Shaping a minibinder against a Hint domain-containing protein

An arginine marks this binding site, standing just where an exposed loop turns into a helix. It belongs to a Hint domain-containing protein from Bacillota, and the sequence here may be one domain of that protein. Facing it is a 91-residue minibinder, which we follow through a ranked series of variants. Every structure and outcome below is a computed prediction, and none comes from a binding experiment.

Target sequence: MTTTMKCFVAGTLVLTASGLVAIENIKPGDMVYAADAETLEVSTKQVLETYIRETSSLVHLTINGENIISTYDHPYYVKDKGFVSAEALWIGAELIDKNGNVVLVKQLYRENLGDESVKVYNFQVEDYHTYFVSEYCILVHNAGDLYSRPSGYRKGVRDKTWNEAKASSPDGVVRDPKTGRPIDFNEPWDMGHKPGYEFRKHKISAKQRGISRKQFLDEHNDYTHYRPELPSSNRSHTCEDLTDFYLGD

Starting binder: MDEEQIEELKRRGYREVEDYEVPIEIFKAAFNKLARLSRYEIDAIFARDGGIHLIVFEDVRGKEYYFVFRNGEMILSRASREEFEEVVERL

This is the structural model for those sequences.
Amino acid sequence: MTTTMKCFVAGTLVLTASGLVAIENIKPGDMVYAADAETLEVSTKQVLETYIRETSSLVHLTINGENIISTYDHPYYVKDKGFVSAEALWIGAELIDKNGNVVLVKQLYRENLGDESVKVYNFQVEDYHTYFVSEYCILVHNAGDLYSRPSGYRKGVRDKTWNEAKASSPDGVVRDPKTGRPIDFNEPWDMGHKPGYEFRKHKISAKQRGISRKQFLDEHNDYTHYRPELPSSNRSHTCEDLTDFYLGD
Amino acid sequence: MDEEQIEELKRRGYREVEDYEVPIEIFKAAFNKLARLSRYEIDAIFARDGGIHLIVFEDVRGKEYYFVFRNGEMILSRASREEFEEVVERL
């Protein structure tokens, strides 16, 4: 199916420059309040595109007595964890309002409509890709595969991978696991996933576990999941474990 | 990047940020330009008002590649420090 629904039910209030507006009435060109996910600074941003989907599966979340109803994959900003899908939230999770104050999740439950479905709504926000919902102005995200492949590695991760491989080698020579040929640190070499740590498996595991983007990136940057490979060996998929079972969780 | 460059960016309103704080779409766009290469590390990430994000990658030889995004759209790709410094005054 699609990898993302990320929507709210009709009647969900969105904080706009003109006040609270039901999400189904948001149109391209409307100005909504959004927060920069890095700084939490709030400003108005333009709605670029709107979306309508249908779902038979919903998550109900209660804050301050208000019920917010979304698809299971909708990301909510959790203090010090970043965005977490609705289905992965927990009672006591610390959501953030437009002023940076914590608002606690008091109840959570799933609703399955069986053979019926309801319309659900979202939209794309300029720059920040966030907006605020409910009269309590809870920060949420509008886009993105939460577990999309990151570009590059955190500083030092490649060096640690290399050093581990060198230390494990009886003669101190780092070798390609497929061919046995020596690898020169200063020549091109890839961060080859050890069997069981492949990105495909990681993404499946991350979705099943409902982990935050931060935890996903922390796991992705665990140097012990990799070993150096020659680029030709890495592209061949030789030495991969073909099961769906991820070993890095 | 060196300390003086970082301090100059901060003076211009750039704030250094962590990878999990960056809009996910930006990583996807940068990944497409670095294409299949696990040979890069993120040297630094900065955010600024106006929807500006700067990601600086470094290859194994220490060469830097600057990516600049405005409103999630890539406006500078795999640029050198010199190319970035020519543009930064106009951002």
């Amino acid at each position: 199916m699609t990898t993302t629904m990320k929507c709210f039910v009709a009647g969900t209030l969105v904080l706009t420059a003109s006040g609270l507006v039901a999400i189904e009435n948001i149109k391209p060109g409307d100005m909504v309040y959004a927060a920069d996910a890095e700084t939490l600074e709030v400003s108005t941003k333009q709605v670029l595109e709107t979306y309508i989907r249908e779902t038979s599966s919903l998550v109900h979340l209660t804050i301050n007595g208000e019920n917010i109803i979304s698809t299971y994959d909708h990301p909510y900003y959790v203090k010090d964890k970043g965005f977490v899908s609705a289905e992965a939230l927990w009672i006591g999770a610390e959501l953030i309002d437009k002023n940076g104050n914590v608002v606690l999740v008091k109840q959570l439950y799933r609703e399955n409509l069986g053979d019926e479905s309801v319309k659900v709504y979202n939209f794309q926000v300029e720059d920040y890709h966030t907006y605020f919902v409910s009269e309590y102005c809870i920060l949420v995200h509008n886009a993105g595969d939460l577990y999309s492949r990151p570009s590059g590695y955190r500083k030092g991760v490649r060096d640690k991978t290399w050093n581990e491989a060198k230390a494990s080698s009886p003669d101190g020579v780092v070798r390609d696991p497929k061919t046995g040929r020596p690898i020169d640190f200063n020549e091109p070499w890839d961060m080859g996933h050890k069997p069981g740590y492949e990105f495909r498996k990681h993404k499946i595991s991350a979705k099943q576990r409902g982990i935050s983007r931060k935890q996903f990136l922390d796991e992705h940057n665990d140097y012990t999941h990799y070993r150096p490979e020659l680029p030709s060996s890495n592209r061949s998929h030789t030495c991969e474990d073909l099961t769906d079972f991820y070993l890095g969780d | 990047m060196d300390e003086e460059q970082i301090e100059e960016l901060k003076r211009r309103g750039y704030r250094e940020v962590e990878d999990y704080e960056v809009p996910i779409e930006i990583f996807k766009a940068a990944f497409n330009k670095l294409a299949r290469l696990s040979r890069y590390e993120i040297d630094a990430i900065f955010a600024r008002d106006g929807g500006i994000h700067l990601i600086v990658f470094e290859d194994v030889r220490g060469k830097e590649y600057y990516f600049v995004f405005r409103n999630g759209e890539m406006i500078l790709s795999r640029a050198s420090r010199e190319e970035f410094e020519e543009v930064v005054e106009r951002l």

In the starting model, the binder's first strand runs along the target loop from Tyr153 to Gly156 and reaches that arginine, Arg158. Its second helix lies across the preceding stretch of the target, from Ala143 to Ser151. Each variant is made from the best design so far and compared with it.

1. Binder Glu21 sits in a loop and rests against target Glu38. What happens when E21Y replaces the acid with an aromatic ring? Result: the variant ranks far lower, and the model cannot place it reliably on the target. Separating two acids might have been expected to help. The ring may be too bulky here, but the contacts do not settle the cause.

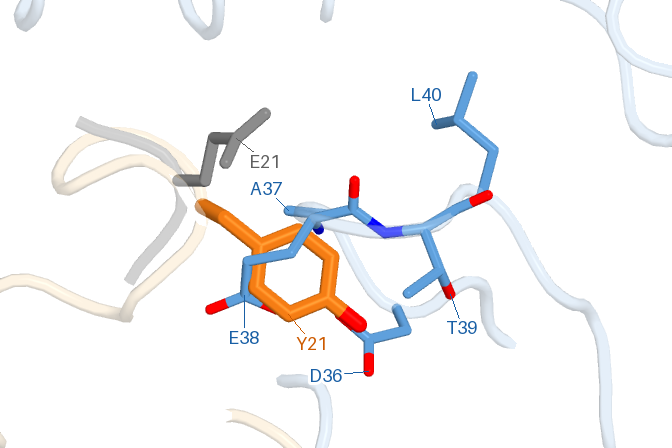
E21Y, with the old side chain in gray, the new one in orange, and target residues including Ala37, Glu38 and Thr39 in blue. Dashes in these pictures mark polar contacts in a single prediction; a bond that most other predictions lack is treated as absent in the text.

2. Binder Glu21 and its neighbor, target Glu38, are both negative. How does E21R fare, with a positive charge on the binder's side? Result: this too ranks far lower, with no dependable binding position. Opposite charges are evidently not enough, and the long arginine may be hard to accommodate.

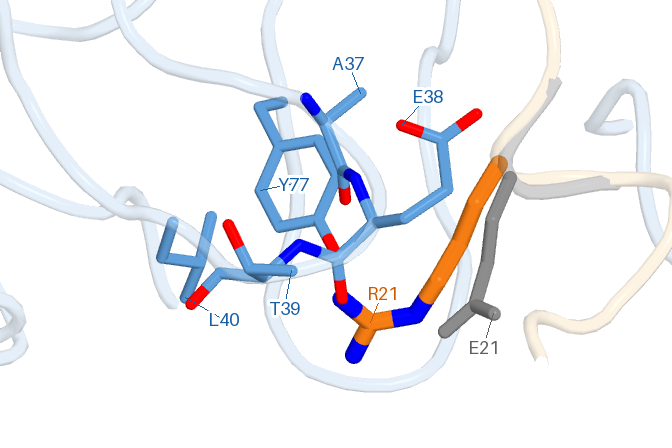
E21R beside target Glu38, Leu40 and Tyr77.

3. Binder Phe27, in the second helix, lies against target Ser151 and hydrogen bonds to it through its own backbone. What does the smaller hydrophobic side chain of F27V do? Result: the design ranks much lower, and its placement becomes uncertain. Valine branches right next to the backbone and is a poor helix former, so it may unsettle this segment.

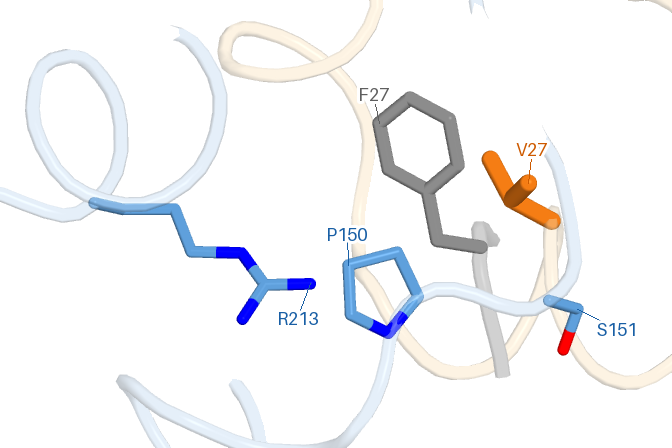
F27V with target Pro150, Ser151 and Arg213.

4. Binder Ala47, on the first strand, has no consistent contact with the target. Does A47N, which adds a polar amide, make a difference? Result: it ranks far lower, and no reliable complex emerges. Interface contacts do not explain this. Asparagine is generally unfavorable in strands and may disturb the binder's own fold.

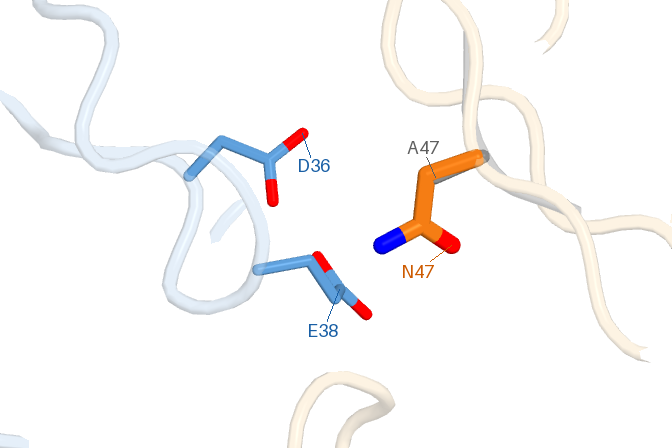
A47N with target Asp36 and Glu38.

5. Binder Tyr40, on the same strand, pairs backbone to backbone with target Tyr153. What comes of Y40I, which brings in a residue common in strands? Result: the variant ranks far lower and has no well-defined position on the target. Isoleucine has the same backbone groups to offer, so the tyrosine ring may help hold the strand in a suitable shape.

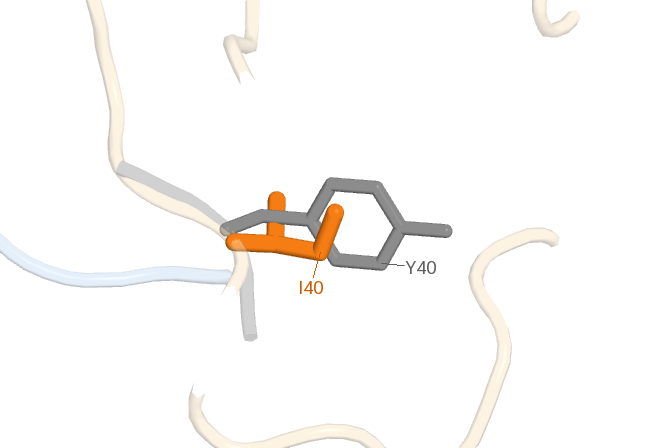
Y40I, with no target residue near enough to be drawn.

6. Binder Glu41, next along the strand, nestles against target Tyr153 and Lys155 and hydrogen bonds to the backbone of Gly156, Val157 and Arg158. How does the site respond to E41Y? Result: the design ranks far lower, without a trustworthy pose. A carboxylate suits the exposed backbone amides at the start of a helix, whereas a large ring probably crowds that corner.

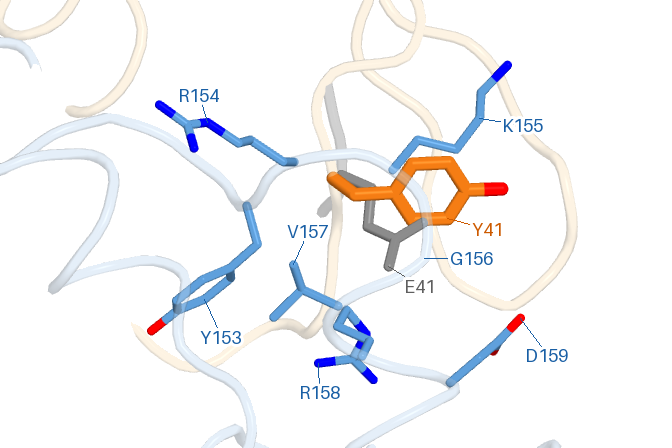
E41Y beside the target segment from Tyr153 to Asp159.

7. Binder Glu41 reaches the target backbone from Gly156 to Arg158 with its acidic tip. What if E41D keeps the charge and shortens the side chain by one carbon? Result: it ranks far lower, and the model again finds no convincing placement. Aspartate may hold its charge in an awkward spot, and it is also a poor strand former. The starting binder remains the best design so far.

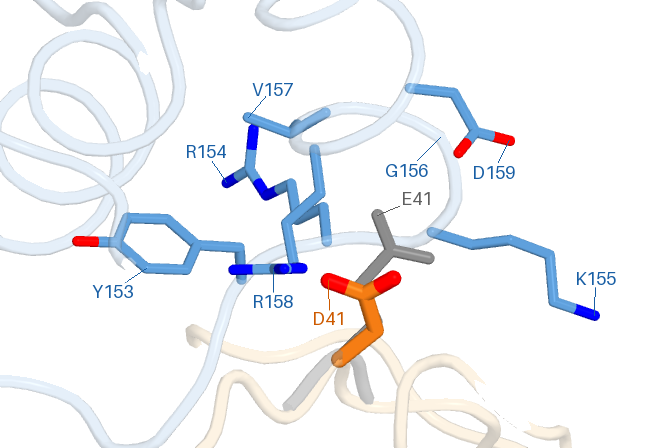
E41D with target Gly156, Val157, Arg158 and their neighbors.

8. Binder Lys28, in the second helix, makes no lasting contact with the target. What follows when K28E reverses its charge? Result: the variant ranks higher, and K28E is carried forward. Glu28 hydrogen bonds to the backbone of target Asp145 and touches Ser148, a new foothold that plausibly explains the gain. The binder shifts as well: its Phe27 and Phe31 lose their backbone hydrogen bonds to target Ser151, and Phe31 leaves target Arg149.

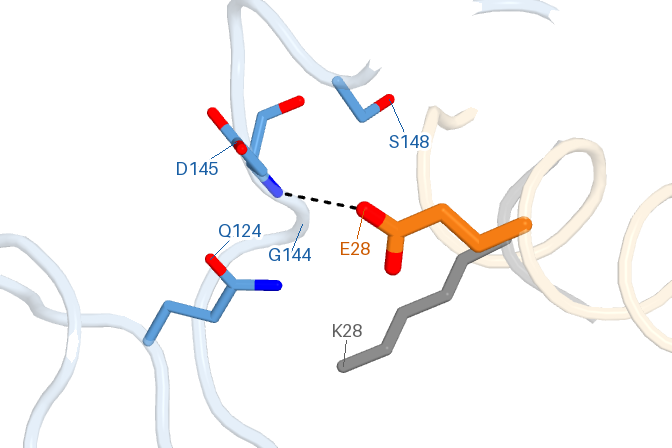
K28E with target Gly144, Asp145 and Ser148.

9. Binder Asp19, in a loop, forms a salt bridge with target Arg154 and leans on Leu217. How does D19N do, with a similar shape but no charge? Result: it ranks far lower than the best design so far, and its pose is unresolved. Since the size hardly changes, the lost attraction to Arg154 is the likeliest cause.

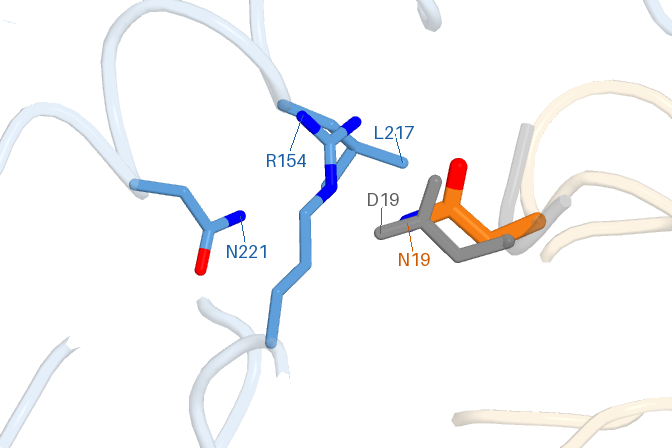
D19N with target Arg154, Leu217 and Asn221.

10. Binder Arg39, in the loop just before the first strand, forms a salt bridge with target Asp190. What does the charge reversal R39E bring? Result: the rank is about the same, and Arg39 stays. Glu39 sits close to the like charge of Asp190, but it pairs with target Arg158 and hydrogen bonds to the backbone of Met191. This patch offers both charges, so gains and losses may cancel.

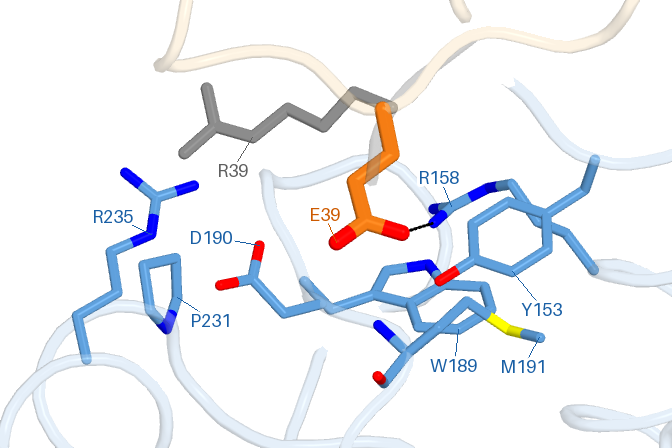
R39E among target Arg158, Asp190 and Met191.

11. In the best design so far, binder Phe27 no longer touches the target consistently. What is the effect of F27M, which trades its ring for a flexible, unbranched chain? Result: the design ranks higher, so F27M joins K28E. Met27 has no steady target contact either, but the pose moves. Binder Ile42 gains a backbone hydrogen bond with target Lys155, while binder Glu41 and Val60 meet target Gly156 and Arg158, respectively. The benefit seems indirect: methionine suits a helix better than valine and may let the binder settle more easily than phenylalanine does.

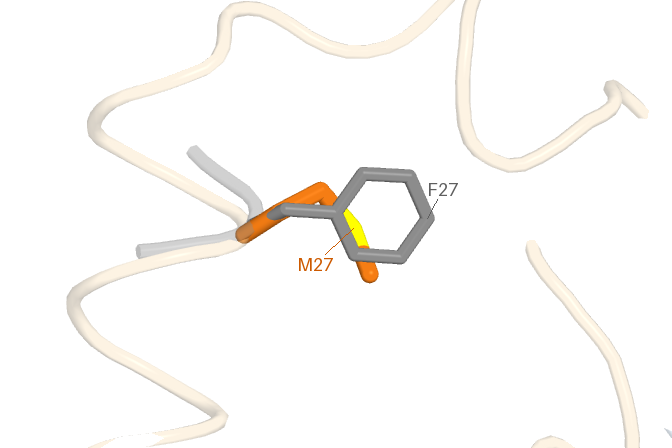
F27M, with no target residue within drawing distance.

12. Binder Arg39 now touches target Arg158 and Pro188, hydrogen bonds to the backbone of Trp189 and pairs with Asp190. Where does the neutral amide of R39Q leave the design? Result: it ranks about level, and the change is not kept. Gln39 still lies against Arg158 and Pro188 but gives up the hydrogen bond and salt bridge, while binder Val60 parts from Arg158. Those interactions apparently add little on balance.

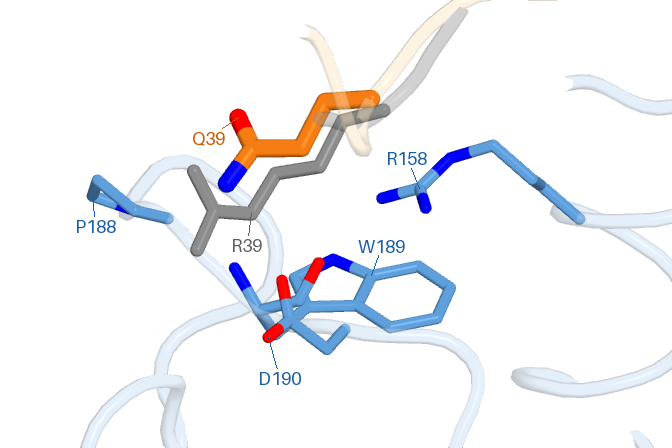
R39Q with target Arg158, Pro188, Trp189 and Asp190.

13. Binder Phe31, in the second helix, currently rests on target Pro150 and makes a backbone hydrogen bond to Ser151. What happens when F31G removes the side chain altogether? Result: this variant ranks higher and becomes the best design so far. Gly31 only grazes Ser151, but the binder repositions so that its Met27 backbone bonds to that serine, while its Tyr40 loses a hydrogen bond there. Glycine usually costs a helix some stability, so removing the ring may repay that cost with an easier fit against the target loop.

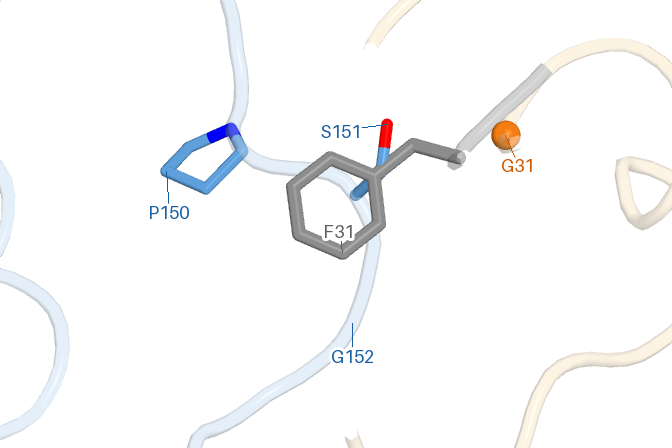
F31G beside target Pro150, Ser151 and Gly152.

14. Binder Tyr20, a loop residue, touches target Met1 and Lys214. How does Y20D fare, placing an acid near that lysine? Result: the rank barely moves, and Tyr20 stays. Asp20 still touches Lys214, without a salt bridge, and loses Met1. Elsewhere, binder Glu25 gains a hydrogen bond to the backbone of target Gly144, while binder Arg36 nears the like charge of target Arg235. These and other small adjustments may offset one another.

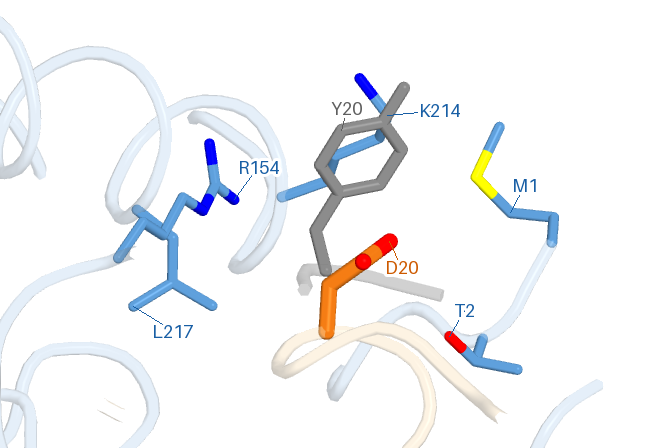
Y20D with target Met1, Lys214 and Leu217.

15. Binder Phe57, on the second strand, only brushes target Ser151. What does F57L do, keeping the position hydrophobic but smaller? Result: the variant ranks lower and is set aside. Leu57 has no regular target contact, and the pose shifts. Binder Tyr40 gains a backbone bond with target Tyr153 but leaves Gly152, among other exchanges. That mixed picture gives no clear explanation, though the ring may support the binder's internal packing.

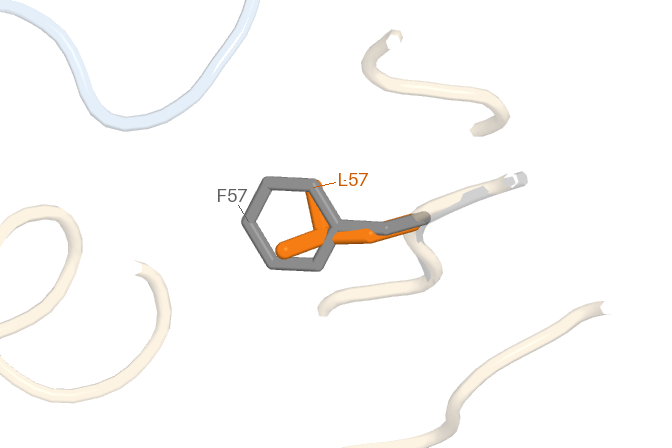
F57L, with no target residue close enough to appear.

16. Binder Glu21 now makes only a glancing contact with target Met1. What comes of E21Q, which removes the charge at nearly the same size? Result: the design ranks about the same, so Glu21 is retained. Gln21 has no persistent target partner. Size may matter more than charge here, although tyrosine and arginine were tried in the starting design, where this position faced target Glu38.

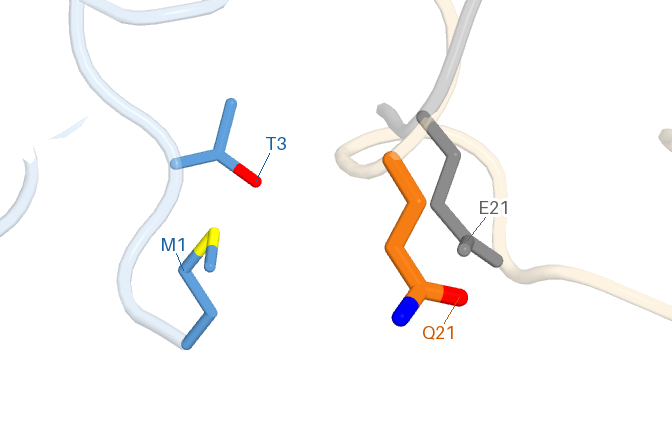
E21Q with target Met1 and Thr3.

17. Binder Tyr20 still lies against target Met1 and Lys214. How does the long, positive side chain of Y20R compare? Result: it ranks lower, and the tyrosine is kept. Arg20 touches Lys214, bringing like charges together, and binder Asp19 loses its contact with target Leu217. Since aspartate is tolerated at position 20, repulsion is a more likely cause than loss of the ring.

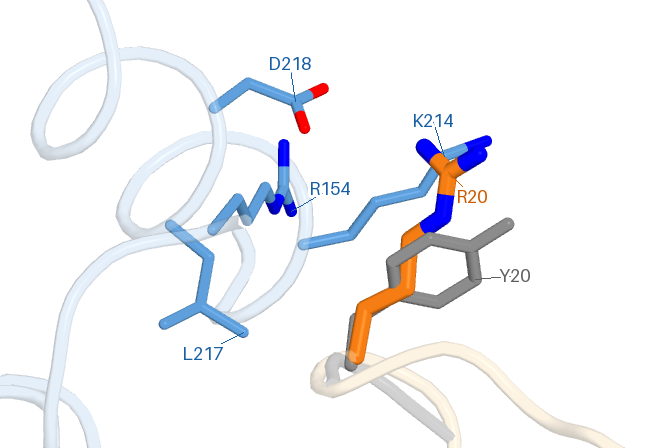
Y20R with target Arg154, Lys214, Leu217 and Asp218.

18. Binder Glu41 lies along target Tyr153 to Gly156 and still bonds to the backbone of Gly156, Val157 and Arg158. What happens when E41S leaves just a small hydroxyl side chain? Result: the rank is essentially unchanged, and Glu41 stays. Ser41 loses those bonds and only skims Tyr153 and Arg158. The pose shifts, and binder Ser38 gains a hydrogen bond to the backbone of target Met191, which may compensate. Tyrosine and aspartate may therefore have suffered from poor fit more than from lost bonds, or the changes since adopted may make this position more forgiving.

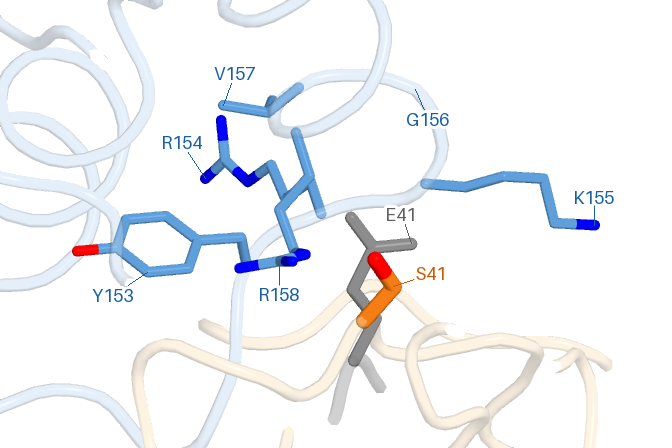
E41S beside the target segment from Tyr153 to Arg158.

The best design overall carries F27M/K28E/F31G. It ranks far higher than the start, and its interface is predicted with confidence.

Final binder: MDEEQIEELKRRGYREVEDYEVPIEIMEAAGNKLARLSRYEIDAIFARDGGIHLIVFEDVRGKEYYFVFRNGEMILSRASREEFEEVVERL

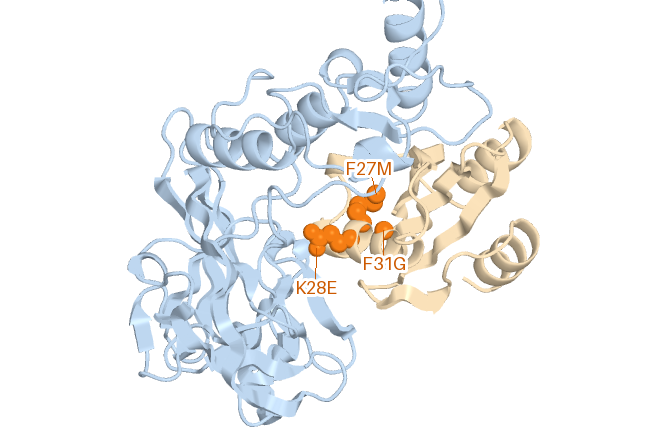
The whole final complex, with the target in pale blue, the binder in pale orange, and the changes F27M/K28E/F31G marked by orange spheres.

What does this target want from a binder? The predictions favor a strand laid along its exposed loop, with the backbone of binder Ile42 bonded to target Tyr153, and acids facing the loop's basic residues. Binder Asp19 pairs with target Arg154, and even the matching amide is a poor substitute. Binder Asp43 pairs with target Lys155, though no variant tests it. Also untested are binder Ile24, against target Leu146 and Arg213, and binder Glu25, paired with target Lys6.

On the binder's second helix, the models prefer glutamate at 28, within hydrogen-bonding reach of target Ser148, along with methionine at 27 and glycine at 31. They favor keeping the aromatic rings at binder positions 40 and 57 and the small alanine at 47. At 41, glutamate caps the target helix near Arg158, though serine does about as well in the final design. Position 39 accepts arginine, glutamate or glutamine.

The predictions argue against a positive charge at binder position 20 beside target Lys214, a branched valine at 27, and tyrosine or aspartate at 41. Large side chains at 21 are also disfavored, at least in the starting design.